# Minibinder mutations against a HicB-like antitoxin

The target is the HicB-like antitoxin of toxin-antitoxin system domain-containing protein from Candidatus Daviesbacteria, possibly a single domain of it.

Target sequence: MGAAGKEVYATLLTIILNLSQKSHAVAKNLWYTNSMIKKKLLKYTVIYTEEPEEGFTVTVPSLPGCVTYGKNLKEAEKMAKEAIELYLESLKAHEETIPEGNKSFIGSVDLEFPYANA

Starting minibinder: DEELDRLADRIGAEIMRQARRRKADVRAVKVKARPGSLRVTVQNSRGERYEVTFYWNPDDPGRVVAVWRRQ

Here is the predicted structure of the unmutated complex.
């Protein structure tokens, strides 16, 4: 891609990264009234993927695009809860349904398979 | 198994990696990718949440418009 594509990508990253440096969110008080709704226990399978540099990236299969990071598994578990809460509140803000995340299980299957090297 | 869902996870992971490299205060992200748009929600270490949506024409992706939400 030419210089225009690179400039667009750099602009997107700059906007996204600078969001974290803004501290003011007056609209947060509007979410207080939503907490009057009855709470429900939700369970989501979480995947921790080791990063080449250090730590773990956290993703949630039933919540596509829900991502965070922890320097170790203990931190990553803590961050997973925060990331899921962010995701669900964003779904509510956009009047979207909350996916069920508790119907998947992780298992492993051992098998011997002959490889053929051509 | 939608290609856009896998793309959203990859974009989110890249955002988190770049935030670490640049020491930006990004604790978690939500990424929603659709043809011609990308919605990113960010939470920082103080629990503050910000959202931006990027739009472009899929047939001419050289021009991108950003729209802020909840600022």
């Amino acid at each position: 891609m030419g210089a225009a594509g690179k400039e667009v990508y750099a602009t997107l990253l700059t906007i996204i990264l600078n969001l974290s440096q803004k501290s003011h969110a007056v609209a947060k008080n509007l979410w207080y009234t939503n907490s009057m709704i009855k709470k429900k226990l939700l369970k989501y399978t979480v995947i921790y993927t080791e990063e080449p540099e250090e730590g773990f990236t956290v993703t949630v299969p039933s919540l596509p695009g829900c991502v965070t990071y922890g320097k170790n598994l203990k931190e990553a578990e803590k961050m997973a809860k925060e990331a899921i809460e962010l995701y669900l509140e964003s779904l509510k803000a956009h009047e979207e349904t909350i996916p069920e995340g508790n119907k998947s299980f992780i298992g492993s299957v051992d098998l011997e398979f002959p490889y053929a090297n051509a | 198994d939608e290609e856009l869902d896998r793309l959203a996870d990859r974009i989110g992971a890249e955002i988190m990696r770049q935030a670490r490299r640049r020491k930006a205060d990004v604790r978690a992200v939500k990424v929603k990718a659709r043809p011609g748009s990308l919605r990113v929600t960010v939470q920082n270490s103080r629990g503050e949440r910000y959202e931006v949506t990027f739009y472009w024409n899929p047939d001419d992706p050289g021009r991108v418009v950003a729209v802020w939400r909840r600022q």

All structures here are computer models, and every effect on binding is predicted from them rather than measured.

## Step 1. R49→K

With R49→K in strand 3, the minibinder is about as good a predicted binder as the starting design, which remains the current lead. Lysine, like arginine, packs against target L86 and forms a salt bridge with target E89. Either long, positively charged side chain appears to serve here.

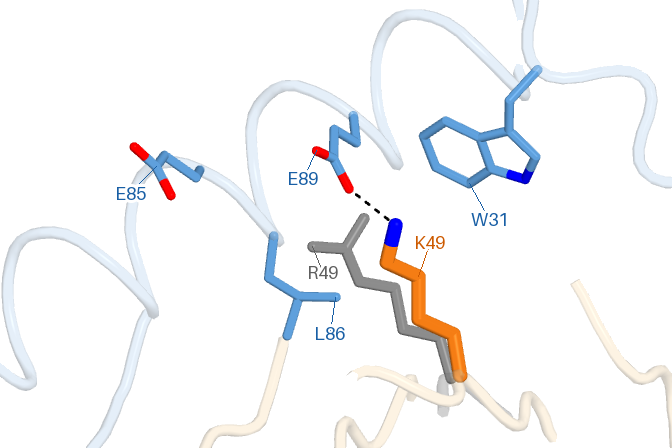
R49→K near target W31, E85, L86 and E89, with the old side chain in gray, the new one in orange and target residues in blue. The close-ups each come from a single predicted structure, whose polar contacts are dashed; a bond that most other predictions lack is treated as absent in the text.

## Step 2. R69→H

R69→H, in strand 4, leaves predicted binding essentially unchanged and is not kept. The arginine packs on target H94 and hydrogen-bonds to it, whereas the shorter histidine has no lasting contact. Binder E48, Y50 and P61 gain packing on target V26, H24 and A4, respectively. Either these compensate or the arginine contributes little.

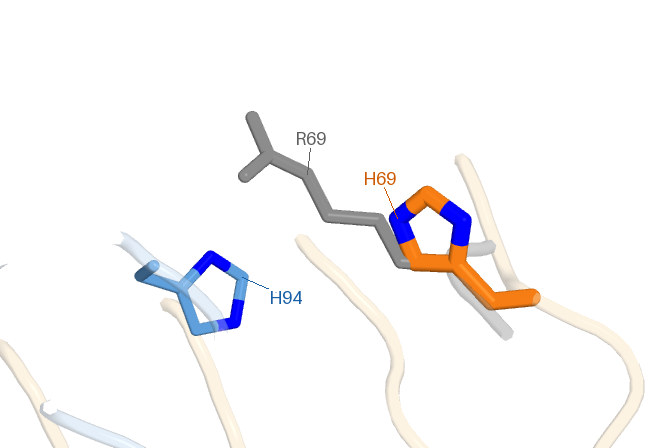
R69→H beside target H94.

## Step 3. A8→V + V29→A + A66→F

A8→V + V29→A + A66→F gives a poorer predicted binder, with no reliable bound arrangement, and is dropped. In the current lead, binder V29 in strand 1 pairs its backbone with target V67 and packs against it. Alanine could weaken that packing. However, the larger residues replacing helical A8, which grazes target G65, and A66, which lacks a stable contact, could also disturb the fold.

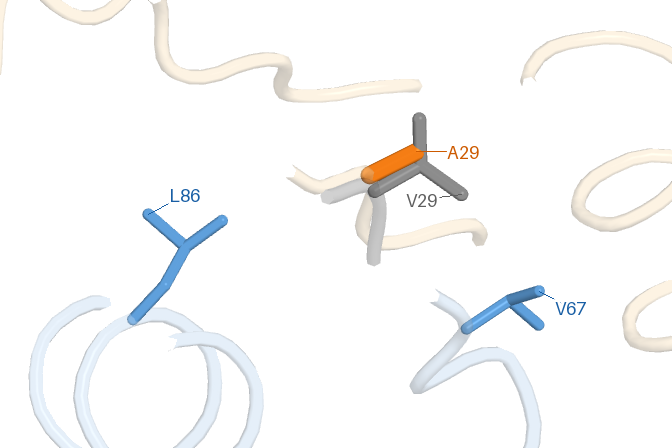
V29→A with target V67 and L86.

## Step 4. A24→L + R39→S + R49→E

A poorer predicted binder results from A24→L + R39→S + R49→E, and it is discarded. No dependable complex emerges, so only the old contacts offer clues. Binder R39 in strand 2 pairs with target E96, and R49 with target E89. Serine removes one positive charge, while glutamate reverses the other and could repel its former partner. The loop mutation, which borders target L17 and S20, may also contribute.

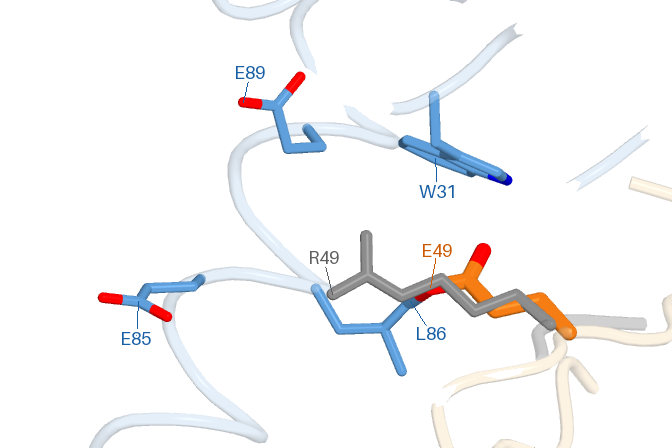
R49→E among target W31, E85, L86 and E89.

## Step 5. R20→K + R21→Q + R49→Q

R20→K + R21→Q + R49→Q makes a poorer predicted binder whose placement on the target is uncertain, so the current lead stands. In the binder's helix, R20 normally packs on target Y69, while R21 has no persistent partner. Glutamine at 49 cannot form the salt bridge to target E89 that lysine preserves in step 1. This is a plausible cause, though not an isolated one.

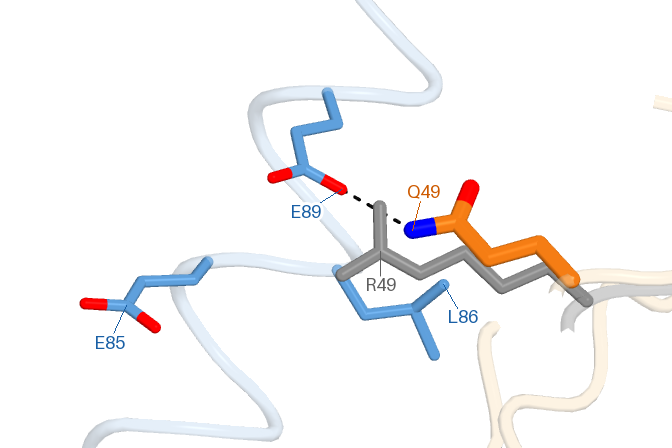
R49→Q near target E85, L86 and E89.

## Step 6. A24→S + K30→M

The variant carrying A24→S + K30→M is a better predicted binder and becomes the current lead. Binder A24 only skims target L17 and S20, whereas serine reaches out from this loop to hydrogen-bond with target Q21. In strand 1, methionine retains the lysine's packing on target Y87 and S90, though not on L91. Binder M16 also gains target V67. An uncharged, flexible chain may suit the largely nonpolar site around position 30, but either mutation could account for the gain.

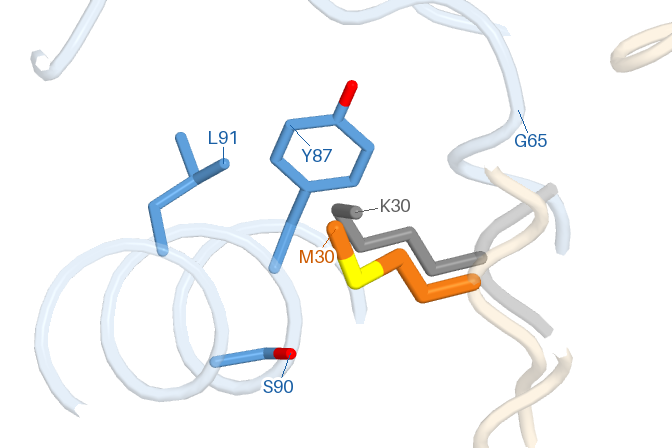
K30→M with target G65, Y87, S90 and L91.

## Step 7. A13→I

A13→I alone produces a far better predicted binder, which takes over as the current lead. From the binder's helix, alanine scarcely reaches target T57 and V67. Isoleucine packs against target T59 and V67, probably filling spare room between the helix and the target's sheet with nonpolar surface. Binder M30 additionally packs on target L86, and binder V42 on target L19, suggesting a closer fit beyond the mutated site.

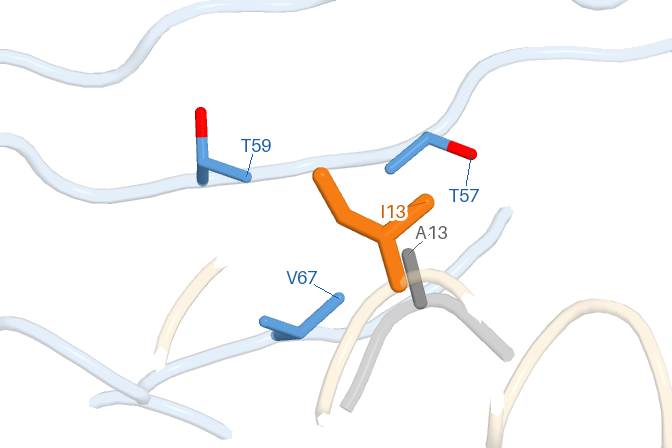
A13→I facing target T57, T59 and V67.

## Step 8. Q18→E

Q18→E yields neither a better nor a poorer predicted binder and is not adopted. This helical residue trades packing on target L13 for packing on target L17. The new negative charge finds no partner, and the similarly sized side chains seem interchangeable.

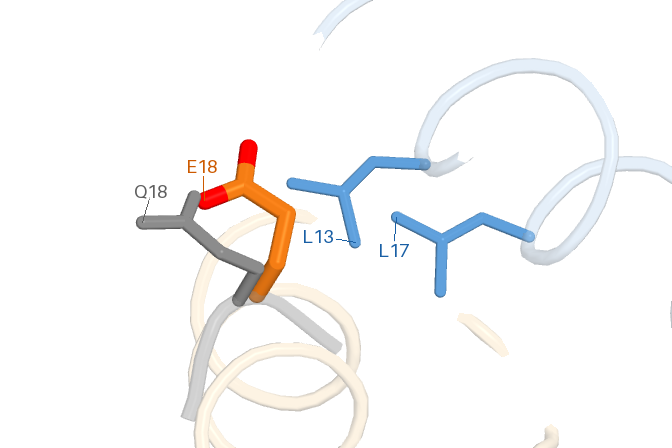
Q18→E alongside target L13 and L17.

## Step 9. M30→L

After M30→L, the design is a poorer predicted binder, so methionine stays. Leucine still packs on target L86 and Y87, but exchanges target S90 for C66. Binder M16 gains target Y69, while binder A28 loses target A83 and binder W68 loses target I15. Both side chains are hydrophobic, so shape is the likelier explanation: the shorter, branched leucine may seat strand 1 less well against the target helix.

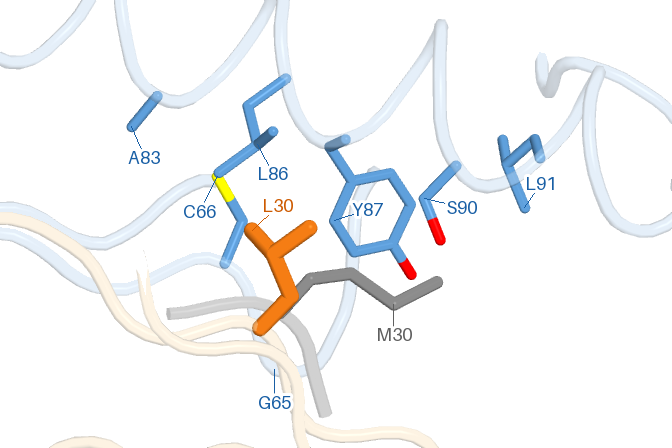
M30→L among target G65, C66, A83, L86, Y87, S90 and L91.

## Step 10. F54→M

The F54→M variant is a comparable predicted binder and does not replace the current lead. Phenylalanine in strand 3 packs on target L12, I15 and I16, while methionine shifts along that helix to V8, T11 and L12. Binder V40 picks up target L12, and binder V42 and V52 pick up target I16, as binder I15 leaves I16 and V42 leaves target L19. This hydrophobic patch seems able to repack without a net cost.

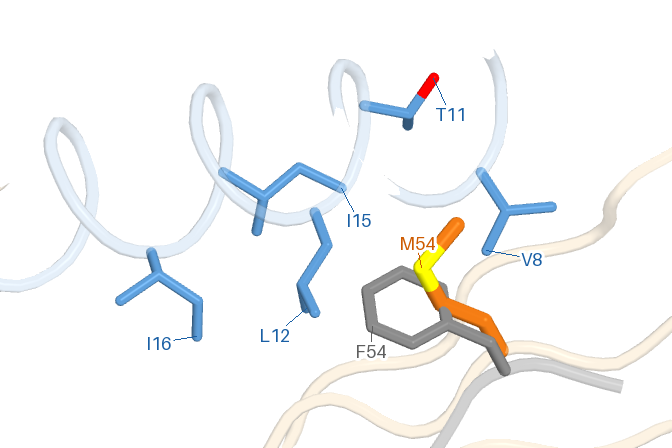
F54→M against target V8, T11, L12, I15 and I16.

## Step 11. I15→T + K32→M + P61→L

I15→T + K32→M + P61→L is a far poorer predicted binder and is set aside. Binder I15 packs from the helix onto target I16, whereas threonine contacts target L13 instead. Positions 32 and 61 touch the target only lightly before and after, and binder W68 gains target H24. A smaller, polar residue in a hydrophobic patch could be costly, as could losing the loop's rigid proline, but these effects cannot be separated.

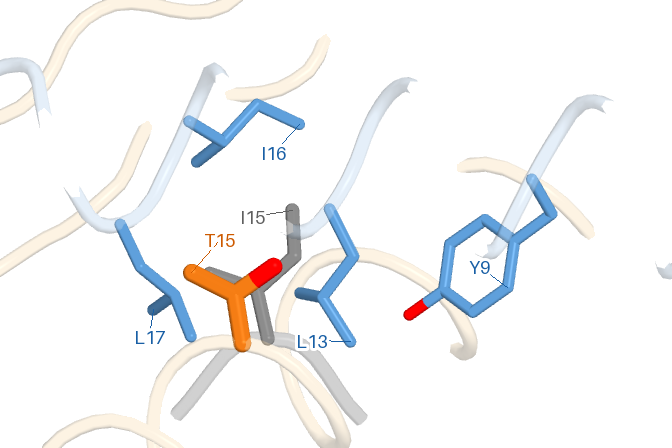
I15→T with target Y9, L13, I16 and L17.

## Step 12. I11→A + A28→H + V64→I

Predicted binding holds about level with I11→A + A28→H + V64→I, and none is retained. In strand 1, histidine keeps the alanine's contact with target A83, adds packing on M79, and both packs on and hydrogen-bonds to T68 and E82. Binder A11 newly touches target Y9, and I64 stays on target V8.

Nearby, binder M16 and R20 gain contacts with target Y69, but R20 loses a salt bridge to target E51. Binder D25 loses its backbone hydrogen bond to target S20, and binder V29 its packing on target V67. Gains and losses may simply cancel.

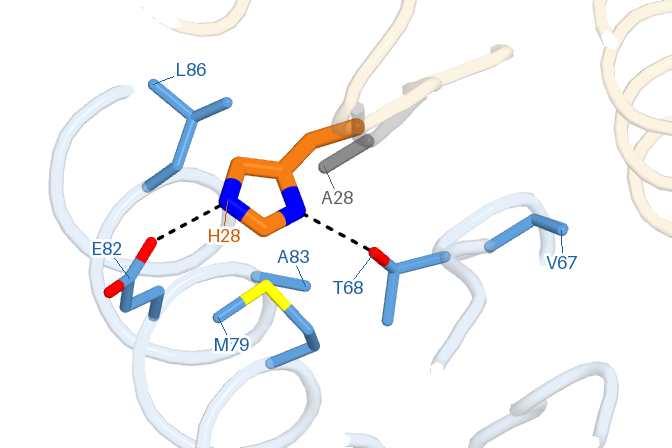
A28→H with target V67, T68, M79, E82, A83 and L86.

## Step 13. R39→T + R49→A + Y50→M

Combining R39→T + R49→A + Y50→M gives a far poorer predicted binder, which is not carried forward. Binder T39 loses target H94 and the salt bridge to E96, while A49 loses target L86 and the salt bridge to E89. Methionine at 50 rests on target V26, giving up the tyrosine's packing on target L19 and K22 and its hydrogen bond to the K22 backbone.

Binder V29, M30 and E51 also lose contacts with target V67, L86 and H94, respectively. The result fits steps 4 and 5 in suggesting that the salt bridges matter, although the tyrosine could matter too.

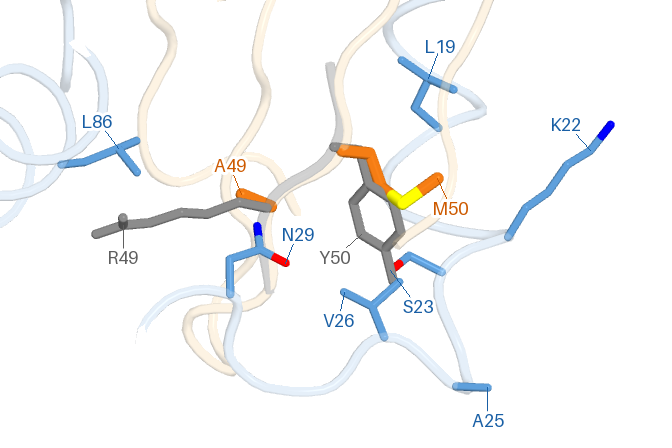
Y50→M and R49→A near target L19, K22, S23, A25, V26, N29 and L86.

## Step 14. S24→I + A28→H

With S24→I + A28→H, the design is a poorer predicted binder and the current lead is unchanged. Isoleucine keeps the serine's packing on target L17 and adds target Q21. Histidine repeats its contacts from step 12 and also reaches target L86. The same surrounding gains and losses recur, which points to H28 as their source. The decline may reflect bulk in the loop at 24, or the absence of the other step 12 mutations.

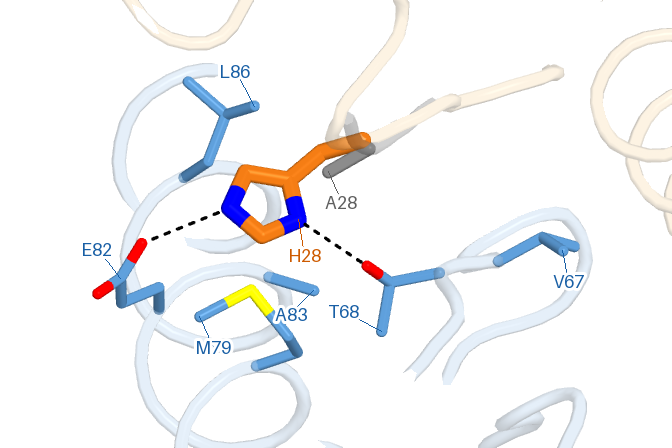
A28→H amid target V67, T68, M79, E82, A83 and L86.

## Step 15. E14→Y + I15→L + V31→A

E14→Y + I15→L + V31→A leaves a far poorer predicted binder with no trustworthy docked structure, and is abandoned. In the current lead, binder E14 packs on and hydrogen-bonds to target Y9, binder I15 packs on target I16, and binder V31 pairs backbones with target G65. Alanine can still make backbone bonds but favors strands less than valine. A weakened strand or a reshaped helix face could each explain the result.

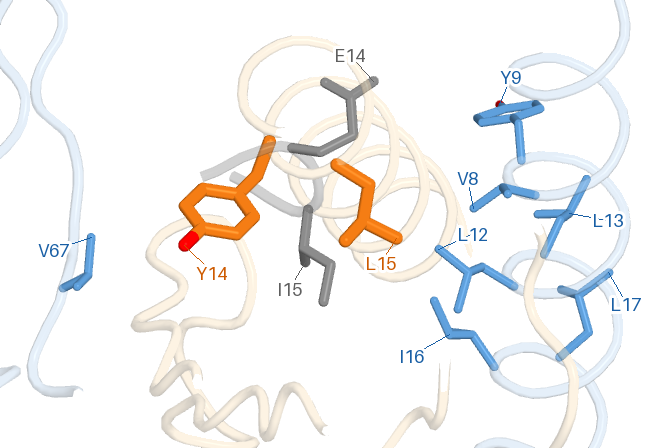
I15→L and E14→Y with target V8, Y9, L12, L13, I16, L17 and V67.

## Step 16. D9→Y + D25→L

A far poorer predicted binder comes from D9→Y + D25→L, so both aspartates stay. Binder D9 hydrogen-bonds from the helix to the backbone of target G65. Tyrosine instead packs across target T59, V60, P61, P64 and G65 and hydrogen-bonds to the backbones of target V60, P61 and L63. Binder T41 gains a hydrogen bond to target S90, while loop residue 25 loses its backbone bond to target S20.

The added contacts do not explain the decline. The ring may crowd the target loop, or leucine may unsettle the binder's own loop.

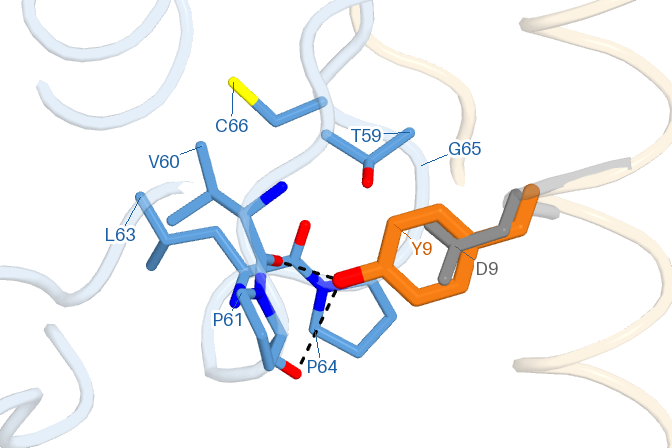
D9→Y against target T59, V60, P61, L63, P64, G65 and C66.

## Step 17. M30→Y + Q71→E

The pair M30→Y + Q71→E makes a far poorer predicted binder and is not kept. Tyrosine packs on target Y87, S90 and L91, as the original lysine does, and gives up the methionine's contact with target L86. The terminal glutamate only brushes target V26 and A27, where glutamine has no steady partner. Together with step 9, this suggests that position 30 prefers a flexible, unbranched chain, although the added charge at 71 may share responsibility.

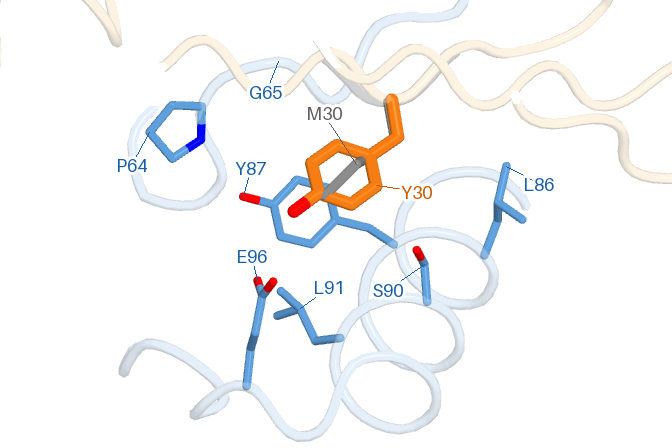
M30→Y with target P64, G65, L86, Y87, S90, L91 and E96.

## Step 18. D9→N + R17→E + R69→K

D9→N + R17→E + R69→K is a poorer predicted binder, and the current lead stands. Asparagine preserves the hydrogen bond to target G65. The charge reversal at helical position 17 removes a salt bridge with target E51. Lysine at 69 only grazes target H94, losing the arginine's hydrogen bonds to it and to the target A93 backbone. Binder D25 and Q43 also lose target S20 and L86, respectively. Since the earlier design tolerates losing R69 in step 2, the charge reversal is the likelier cause, though it is not tested alone.

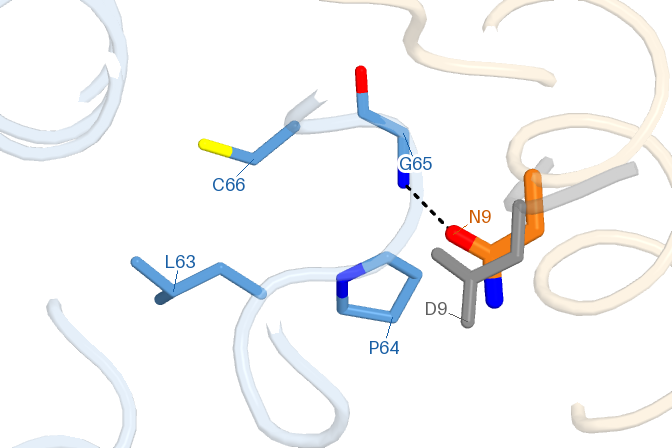
D9→N near target L63, P64, G65 and C66.

## Step 19. V26→I + L38→M + W68→R

V26→I + L38→M + W68→R gives a better predicted binder and becomes the current lead. Loop residue 26 remains in light contact, moving from target L17 and S20 to I16 and L17. In strand 2, methionine reaches target L12, where leucine has no stable contact. In strand 4, arginine gives up the tryptophan's packing on target I15 and L19. Binder R49 gains target W31, and binder Q43 loses target L86. The new hydrophobic contact at 38 may help, but the contacts alone do not clearly explain the gain.

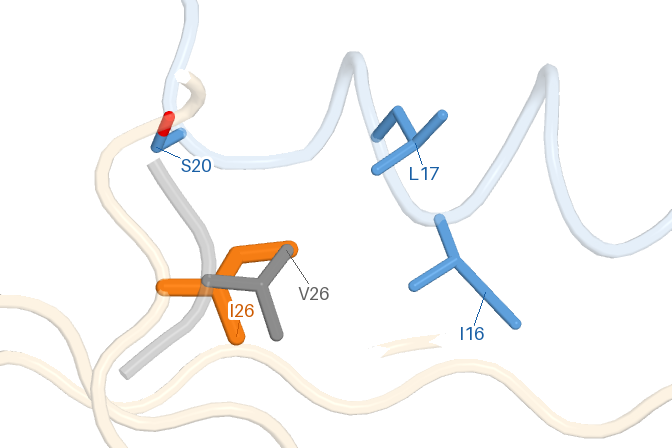
V26→I beside target I16, L17 and S20.

## Final design

The best design carries A13→I + A24→S + V26→I + K30→M + L38→M + W68→R. It is a far better predicted binder than the starting design, with a confidently modelled interface.

Final sequence: DEELDRLADRIGIEIMRQARRRKSDIRAVMVKARPGSMRVTVQNSRGERYEVTFYWNPDDPGRVVAVRRRQ

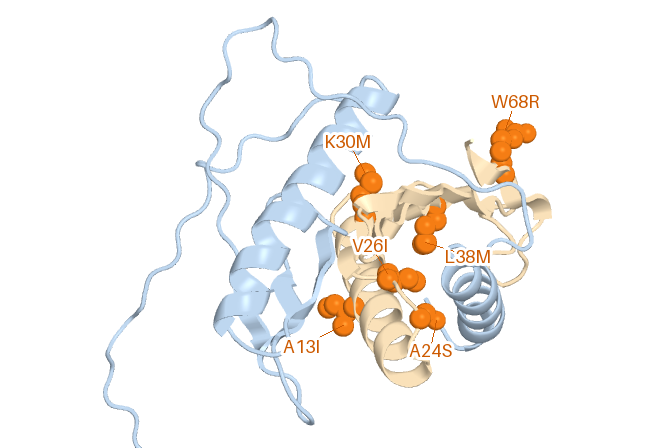
The whole final complex, with the target in pale blue, the binder in pale orange and side chains that differ from the start as orange spheres.

## What the predictions favor

The modelled interface centers on binder strand 1, where V29 and V31 pair backbones with target V67 and G65, and R27 bonds to target T68. Beside this strand, the predictions favor isoleucine over alanine at binder position 13, against target T59 and V67, the clearest gain from a single mutation. At position 30, methionine suits target L86, Y87 and S90 better than the similarly hydrophobic leucine.

Nonpolar side chains at binder positions 15, 38, 40 and 54 cover target L12, L13, I15 and I16, with either phenylalanine or methionine tolerated at 54. Binder Y50 and V52 continue this surface over target L19.

Around these patches, the predictions favor positive residues at binder positions 17, 39 and 49, opposite target E51, E96 and E89, with lysine acceptable at 49. They also lean toward small polar residues at positions 9 and 24 and toward keeping D25.

Changes to avoid include leucine at 30 and, on the weaker evidence of combined mutations, removing or reversing those positive charges, tyrosine at 9 or 30, replacing I15, and alanine at 29 or 31. Additional contacts alone do not ensure a better predicted binder, especially when they displace existing ones.